Client: What is the target?

Consultant: An S100 protein from cod (Gadus), a member of a family of small, typically calcium-binding proteins. The site is a largely hydrophobic surface of helices and loops, bordered by charged residues.

Client: The target sequence is MSVLDSIGFLIATFERYAGEDGDKRTLSKPELKKLIQTELKGLIATSKPGEVDKLMDDLDHNKDKLVDFQEYMTFMAAVTMICHEFFTKQ

The starting binder, a helical miniprotein, is SLFNMTPKQMKRGLRRLRPFIKRIIRKLRESGDDPEARTYVIILRASKFVVSQIKEQGKDDPEVVELAEELKRMIDEALN

Backbone model:
């Protein structure tokens, strides 16, 4: 499994969930929630009902209640950095 | 993976994560209105989600719970 494979999976994952409402370039709040619950199961937990809403607000740069690919990748990078810090002996 | 950690490994990881979270909180405070502030907020939010998972996995160990709650409180205070 190569780094190129990992990049492809990140892109494909976004595309699988984006666009159910007709715009394939963005994730709506239900789509983002479904992505997190399905693909990041066992790695993260949202302990309260409003926590995905707060994440959406943080990611939603232009305040249109949608998350574009750049914002999705910012979140995925954040999760990766936390996991790297958590597991790495430094 | 997170699924196979012992309580000892969970506590070690949470203790390692504490100074990282403090550093991100300091960067957020120093960023003011700079665009990078959004990145620090997202990192802190993601940290809370990961810490929440560790707490659930280690809920039978009182020290895991205490460390996780400390980190979550630190993050909540920084984001308010």
């Amino acid at each position: 499994m190569s780094v190129l494979d990992s990049i492809g999976f990140l892109i494909a994952t976004f595309e699988r969930y984006a666009g159910e409402d007709g715009d394939k370039r963005t994730l709506s709040k239900p789509e983002l929630k479904k992505l997190i619950q399905t693909e990041l199961k066992g790695l993260i937990a949202t302990s309260k009902p409003g926590e995905v809403d707060k994440l959406m607000d943080d990611l939603d740069h232009n305040k249109d209640k949608l998350v574009d690919f750049q914002e999705y990748m910012t979140f995925m990078a954040a999760v990766t950095m936390i996991c790297h810090e958590f597991f790495t002996k430094q | 993976s997170l699924f196979n950690m012992t309580p000892k490994q969970m506590k070690r990881g949470l203790r390692r994560l504490r100074p990282f979270i403090k550093r991100i909180i300091r960067k957020l405070r120093e960023s003011g209105d700079d665009p990078e502030a959004r990145t620090y907020v997202i990192i802190l939010r993601a940290s809370k989600f990961v810490v929440s998972q560790i707490k659930e996995q280690g809920k039978d160990d009182p020290e895991v719970v205490e460390l996780a709650e400390e980190l979550k409180r630190m993050i909540d205070e920084a984001l308010n």

Consultant: All the structures and binding effects here are computed, with none measured in a laboratory.

Client: Binder Phe49 touches target Ile44, Thr46, Glu51, Leu55 and Phe75, and shares a backbone hydrogen bond with Ala45. Is predicted binding preserved in the Phe49→Trp variant?

Consultant: No, it's predicted to be reduced. Tryptophan reaches target Ile36, Leu40, Leu43 and Val79, but the hydrogen bond disappears. The larger ring probably fits only by shifting the binder.

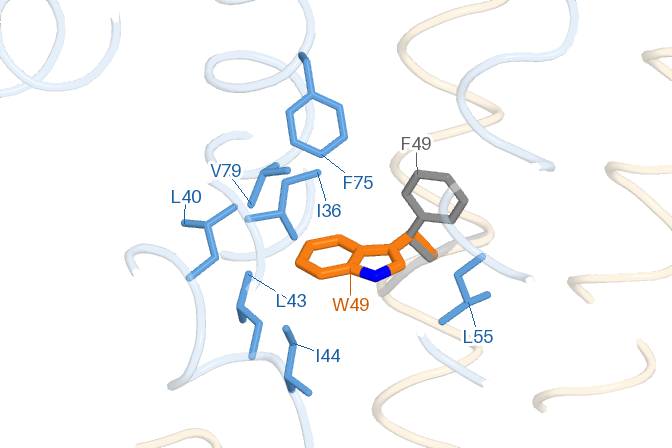
Phe49→Trp near target Ile36, Leu40 and Ile44, with the old binder overlaid on the new pose, the old side chain gray, the new orange and target residues blue. In every panel, a dashed line is a polar contact in that particular model; some don't hold up in repeat predictions, and the text doesn't count them.

Client: Binder Gln53 lies against target Gly42, Leu43 and Ile44. Would Gln53→Ile be expected to raise or lower binding?

Consultant: Lower it, most likely. Isoleucine keeps Gly42 and Leu43 but loses Ile44. A flexible, polar side chain may follow this loop better than a branched, hydrophobic one.

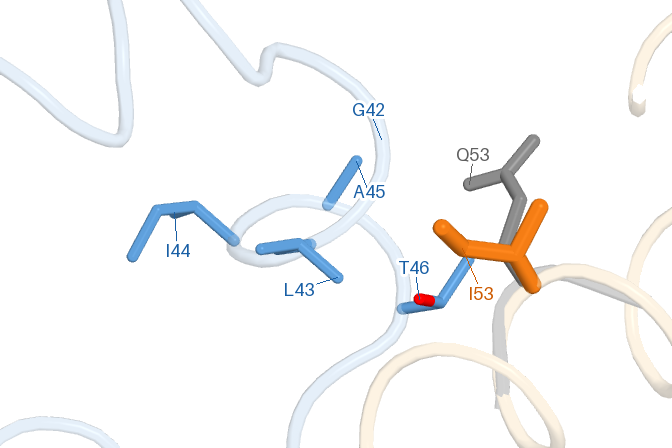
Gln53→Ile beside target Gly42, Leu43 and Ile44.

Client: Binder Leu2 rests on target Leu43, Phe86 and Phe87. Is the target predicted to be bound less tightly after Leu2→Thr?

Consultant: Yes, less tightly, by prediction. Threonine makes no lasting contact, presumably being too short and polar to cover that hydrophobic cluster.

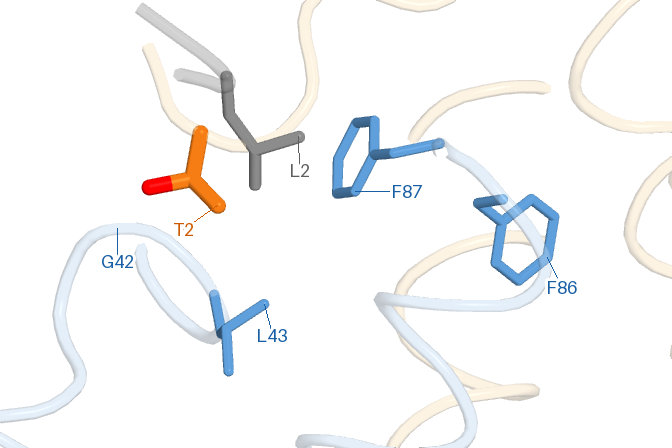
Leu2→Thr with target Leu43, Phe86 and Phe87.

Client: Back at binder Phe49, between target Ile44 and Leu55, how does Phe49→Leu stack up against the best design so far, still the original?

Consultant: Ahead of it in predicted binding, so it is carried forward. Leucine keeps target Ile44, Glu51, Leu55 and the Ala45 backbone bond, while binder Arg23 gains a salt bridge to target Glu85. A smaller hydrophobic side chain may sit more easily here, even though it touches less.

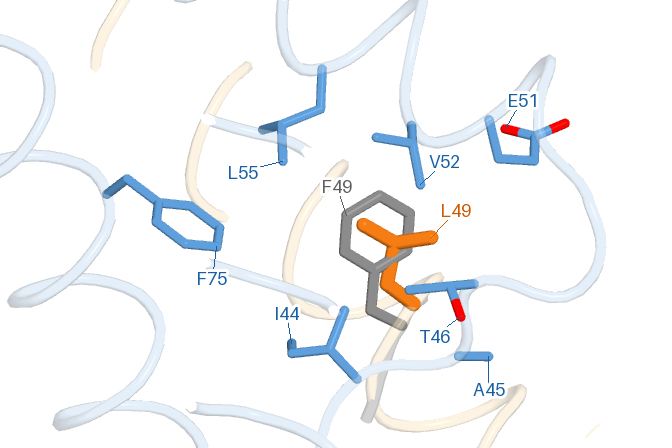
Phe49→Leu among target Ile44, Ala45, Glu51 and Leu55.

Client: Binder Gly13 only grazes target Phe86. Is modelled binding preserved, improved or reduced following Gly13→Val?

Consultant: Reduced, the predictions say. Valine meets Phe86, but binder Met5 and Leu14 lose that ring, and Met5 also loses target Phe87. The added bulk seems to displace better packing.

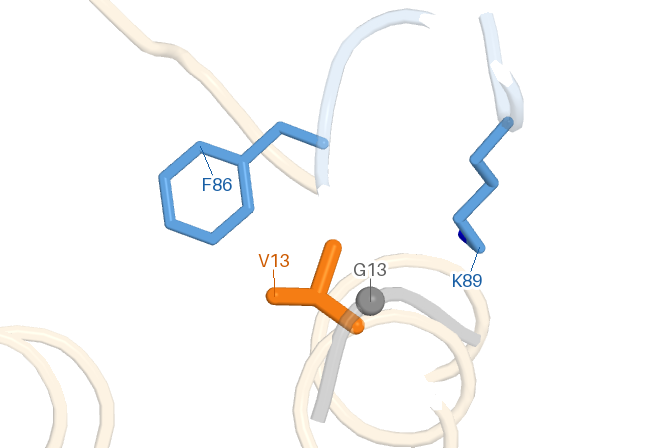
Gly13→Val near target Phe86 and Lys89.

Client: Binder Leu17 contacts target Ile82, Glu85 and Phe86. Is Leu17→Val expected to preserve binding?

Consultant: Yes, it's essentially preserved in the model. Valine reaches the same residues, so a shorter hydrophobic side chain apparently suffices. With no clear gain, leucine stays.

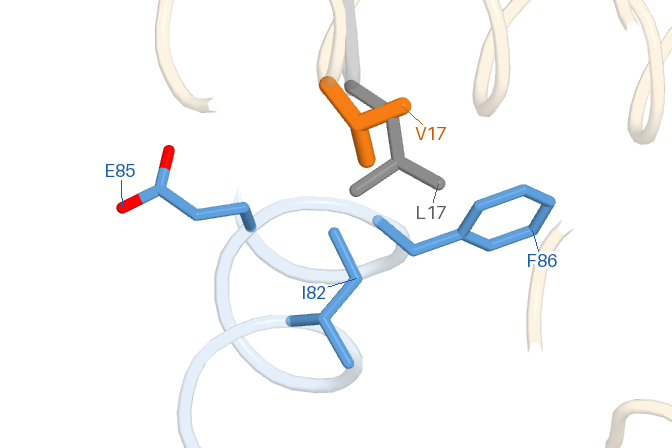
Leu17→Val against target Ile82, Glu85 and Phe86.

Client: Binder Leu49 holds target Ile44, Glu51 and Leu55, plus the Ala45 backbone bond. Is Leu49→Tyr predicted to raise or lower binding?

Consultant: Lower it, most likely, and by a lot. Tyrosine keeps only Leu55 and loses the bond. As with tryptophan, a large ring appears to unseat the binder, and the hydroxyl may be awkward to bury.

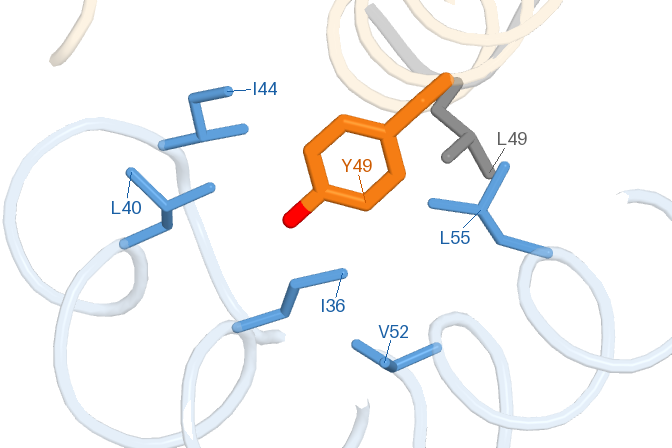
Leu49→Tyr near target Ile44, Val52 and Leu55, with the old binder overlaid on the new pose.

Client: Binder Arg16 hydrogen-bonds to target Phe86's backbone and touches Thr88 and Lys89. Binder Gln53 lines the target's Gly42–Ala45 loop, and binder Ile54 meets Phe86. Is computed binding looser after Arg16→Tyr, Gln53→Val and Ile54→Phe together?

Consultant: Yes, much looser, as modelled. The tyrosine keeps only target Lys89 and the valine only Leu43, although the phenylalanine adds Phe87. Binder Leu49 also loses its backbone bond. A weakened hold on the loop is a plausible cause, but no single mutation can be blamed.

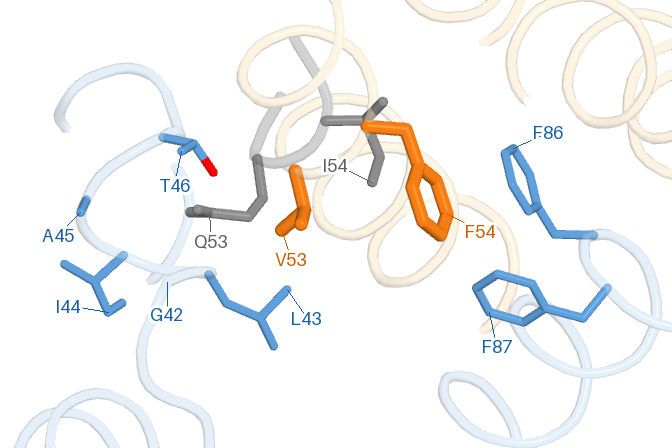
Gln53→Val and Ile54→Phe with target Gly42–Thr46, Phe86 and Phe87.

Client: Binder Val41 touches target Asp58, binder Ile43 touches target Ala78 and Met81, and binder Lys48 pairs with target Glu51. How does a design with Val41→Ile, Ile43→Gln and Lys48→Leu compare?

Consultant: Roughly level in predicted binding, and it isn't kept. The Asp58 and Ala78 contacts remain, while the Met81 contact and Glu51 salt bridge go. That bridge may be dispensable, or new packing by binder Phe20 and Ala46 may compensate.

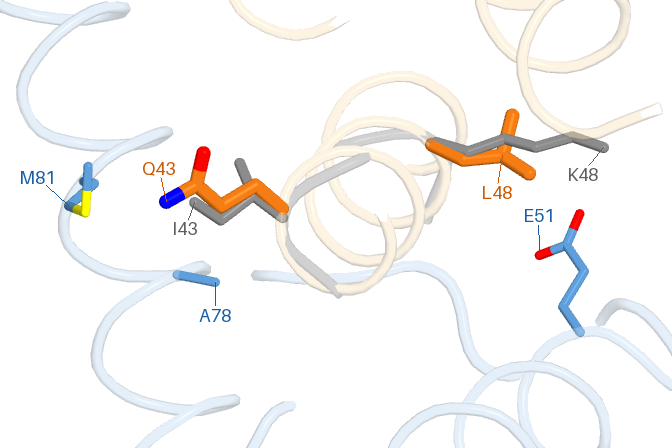
Ile43→Gln and Lys48→Leu with target Glu51, Ala78 and Met81.

Client: Binder Ala46 now just brushes target Ile44, Phe75, Ala78 and Ile82. Is Ala46→Val expected to preserve, improve or reduce binding?

Consultant: It's predicted to improve it, giving the best design so far. Valine nestles against target Leu55, Phe75, Ala78, Val79 and Ile82, probably filling a hydrophobic hollow that alanine leaves partly empty.

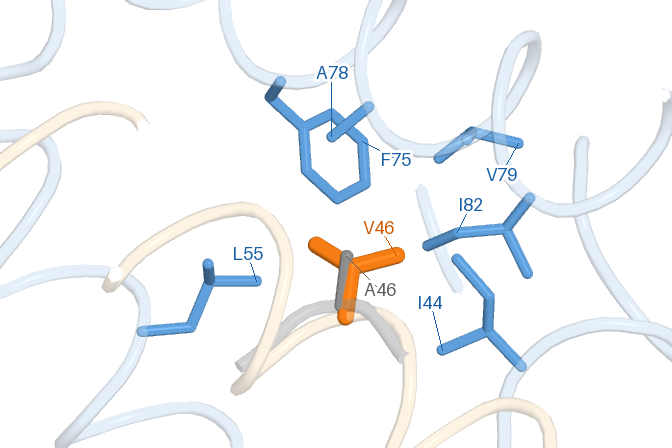
Ala46→Val among target Leu55, Phe75, Ala78, Val79 and Ile82.

Client: Binder Leu49 retains target Ile44, Glu51 and the Ala45 bond, while binder Lys72 and Glu77 have no stable target contact. Is predicted binding preserved with Leu49→Phe, Lys72→Ile and Glu77→Asp?

Consultant: No, the computed binding is reduced. Phenylalanine adds target Leu55, binder Val46 loses it, and the other new residues stay off the target. Competition for space would fit the earlier preference for leucine, though this design doesn't isolate that mutation.

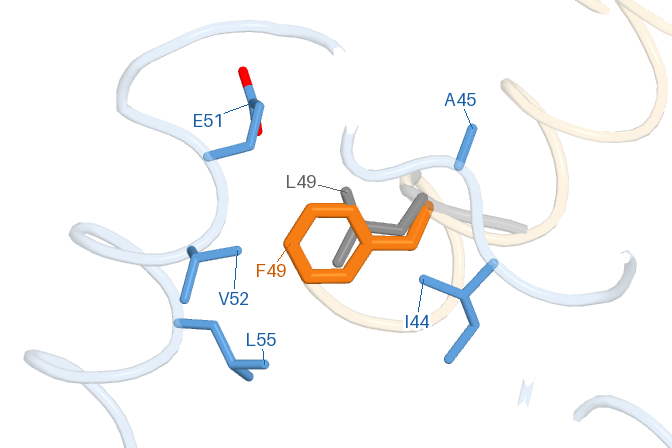
Leu49→Phe near target Ile44, Ala45, Glu51 and Leu55.

Client: Binder Gln9 scarcely reaches target Phe86. Would Gln9→Leu be expected to raise or lower binding?

Consultant: Neither; it would likely leave predicted binding unchanged, so glutamine stays. Leucine is just as marginal a contact, and extra hydrophobicity presumably offers little with nothing to pack against.

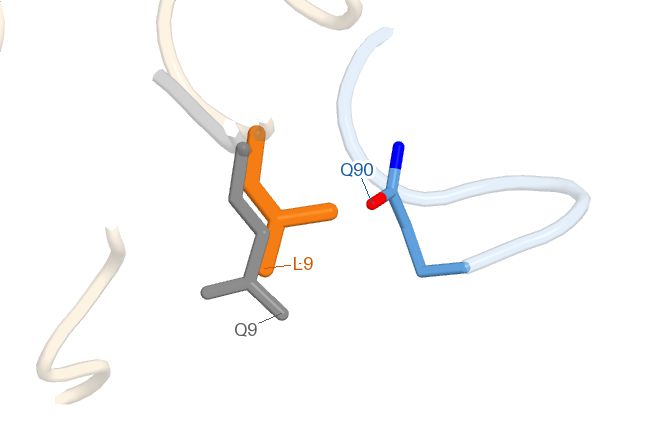
Gln9→Leu with target Gln90.

Client: Binder Leu17 currently sits on target Glu85 and Phe86. Is the target expected to be bound less tightly after Leu17→Trp?

Consultant: Yes, far less tightly, in the prediction. Tryptophan adds packing and a hydrogen bond to target Ile82's backbone, but binder Met5 loses target Phe87 and binder Leu14 loses target Phe86. Since valine is tolerated, excess bulk is the likely problem.

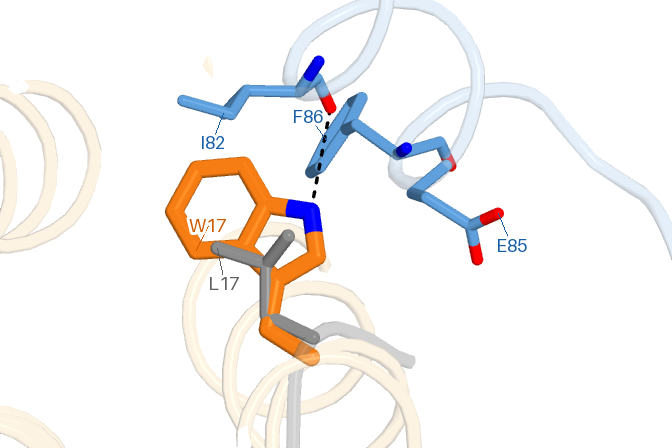
Leu17→Trp against target Ile82, Glu85 and Phe86.

Client: Binder Arg16 bonds to target Phe86's backbone and touches Thr88. Binder Ser47 skims target Ile82, and binder Lys59 has no regular partner. How does Arg16→Asn with Ser47→Gly and Lys59→Arg stack up?

Consultant: Ahead in predicted binding, so all three carry forward. Asparagine keeps the hydrogen bond and contacts target Gln90, while the glycine and new arginine add no direct packing. Elsewhere, binder Phe20 gains target Ile82 and binder Arg38 bonds to target Leu59's backbone, though binder Leu17 loses contacts. A compact polar residue may suit the target's tail, but the credit belongs to the set.

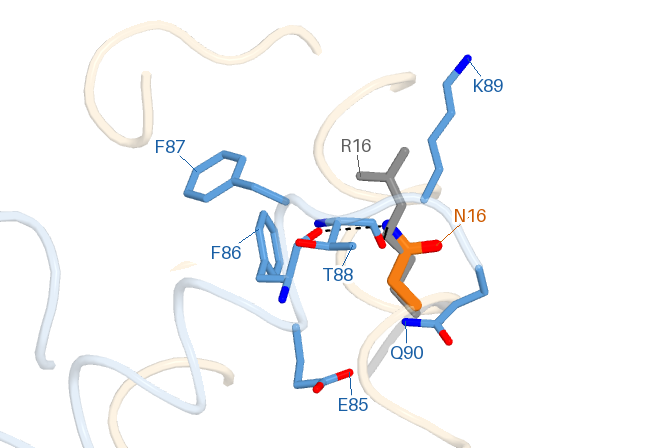
Arg16→Asn beside the target's tail, Glu85 through Gln90.

Client: Binder Met5 covers target Phe86 and Phe87, while binder Pro62 and Glu77 lie off the interface. Is computed binding preserved, improved or reduced following Met5→Leu, Pro62→Ala and Glu77→Asp?

Consultant: Preserved, by prediction, and the mutations aren't adopted. Leucine covers both rings, apparently standing in for the similarly hydrophobic methionine. The other two remain out of contact.

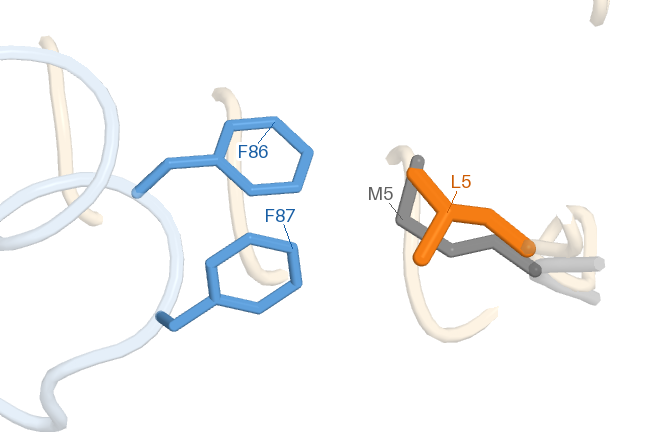
Met5→Leu against target Phe86 and Phe87.

Client: Binder Ile54 leans on target Phe86. Is predicted binding preserved with Ile54→Val?

Consultant: Yes, essentially preserved in the model, and isoleucine stays. Valine still reaches Phe86, suggesting the extra carbon matters little.

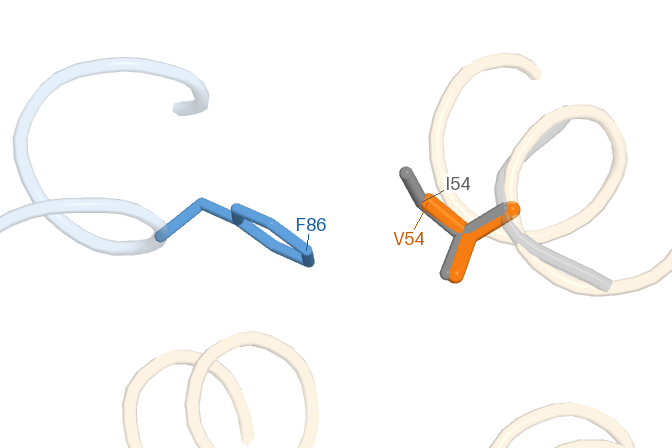
Ile54→Val beside target Phe86.

Client: Binder Met5 and Ile54 both touch target Phe86, Met5 also touches Phe87, and binder Pro62 touches neither. Would combining Met5→Leu, Ile54→Val and Pro62→Ala be expected to raise or lower binding?

Consultant: Neither, most likely, so the best design so far stands. Both rings stay covered, and these conservative swaps seem no more useful together than in the earlier designs.

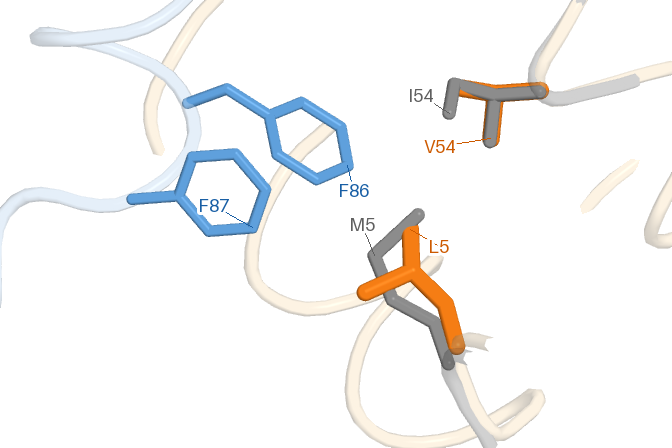
Met5→Leu and Ile54→Val around target Phe86 and Phe87.

Client: Binder Lys27 has no persistent target contact. Is the target predicted to be bound less tightly after Lys27→Gly?

Consultant: No, about equally tightly, as computed, and lysine stays. Glycine makes no contact either, which probably explains the tolerance. Binder Arg23 regains its salt bridge to target Glu85 without evident benefit.

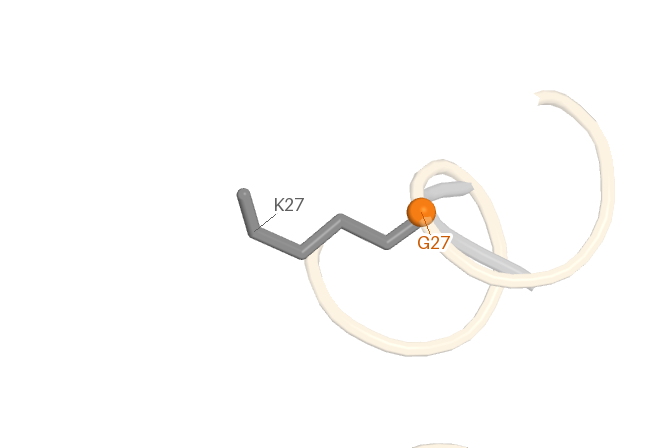
Lys27→Gly, with no target residue close enough to draw.

Client: Which design is best overall?

Consultant: The one carrying Arg16→Asn, Ala46→Val, Ser47→Gly, Phe49→Leu and Lys59→Arg. It is predicted to bind far better than the start, with a confidently modelled interface.

Its sequence is SLFNMTPKQMKRGLRNLRPFIKRIIRKLRESGDDPEARTYVIILRVGKLVVSQIKEQGRDDPEVVELAEELKRMIDEALN

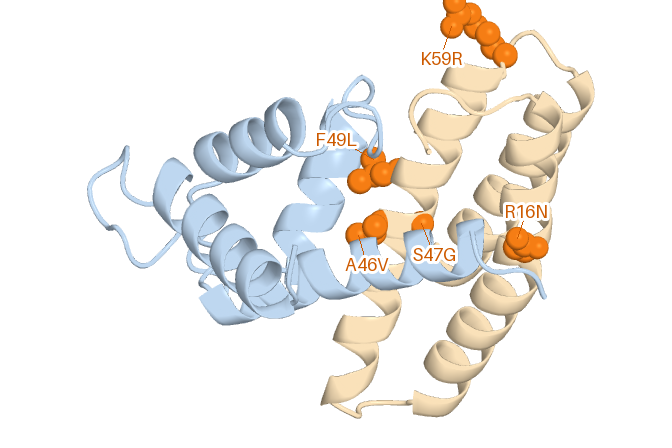
The final complex, with the target pale blue, the binder pale orange and side chains that differ from the start as orange spheres.

Client: What does this target want from a binder?

Consultant: The predictions favor medium-sized hydrophobic side chains at the center: valine at binder position 46, against target Phe75, Ala78 and Val79, and leucine at 49, beside target Ile44 with the backbone bond to Ala45 intact. Binder Ile42, Ile43 and Val50 extend that packing. Target Ile82, Phe86 and Phe87 suit hydrophobic cover from binder positions 5, 14, 17, 20 and 54, where modest aliphatic swaps at 5, 17 and 54 are tolerated.

At the edges, the favored design is polar. Binder Gln53 follows the target loop, binder Asn16 bonds to target Phe86's backbone, and binder Arg38 and Arg45 engage target Asp58, though the arginines' contribution is untested.

The predictions argue against aromatic rings at binder position 49, tryptophan at 17, valine at 13, isoleucine at 53 and threonine at 2. They favor filling real gaps while avoiding bulk that pushes neighboring residues off the target.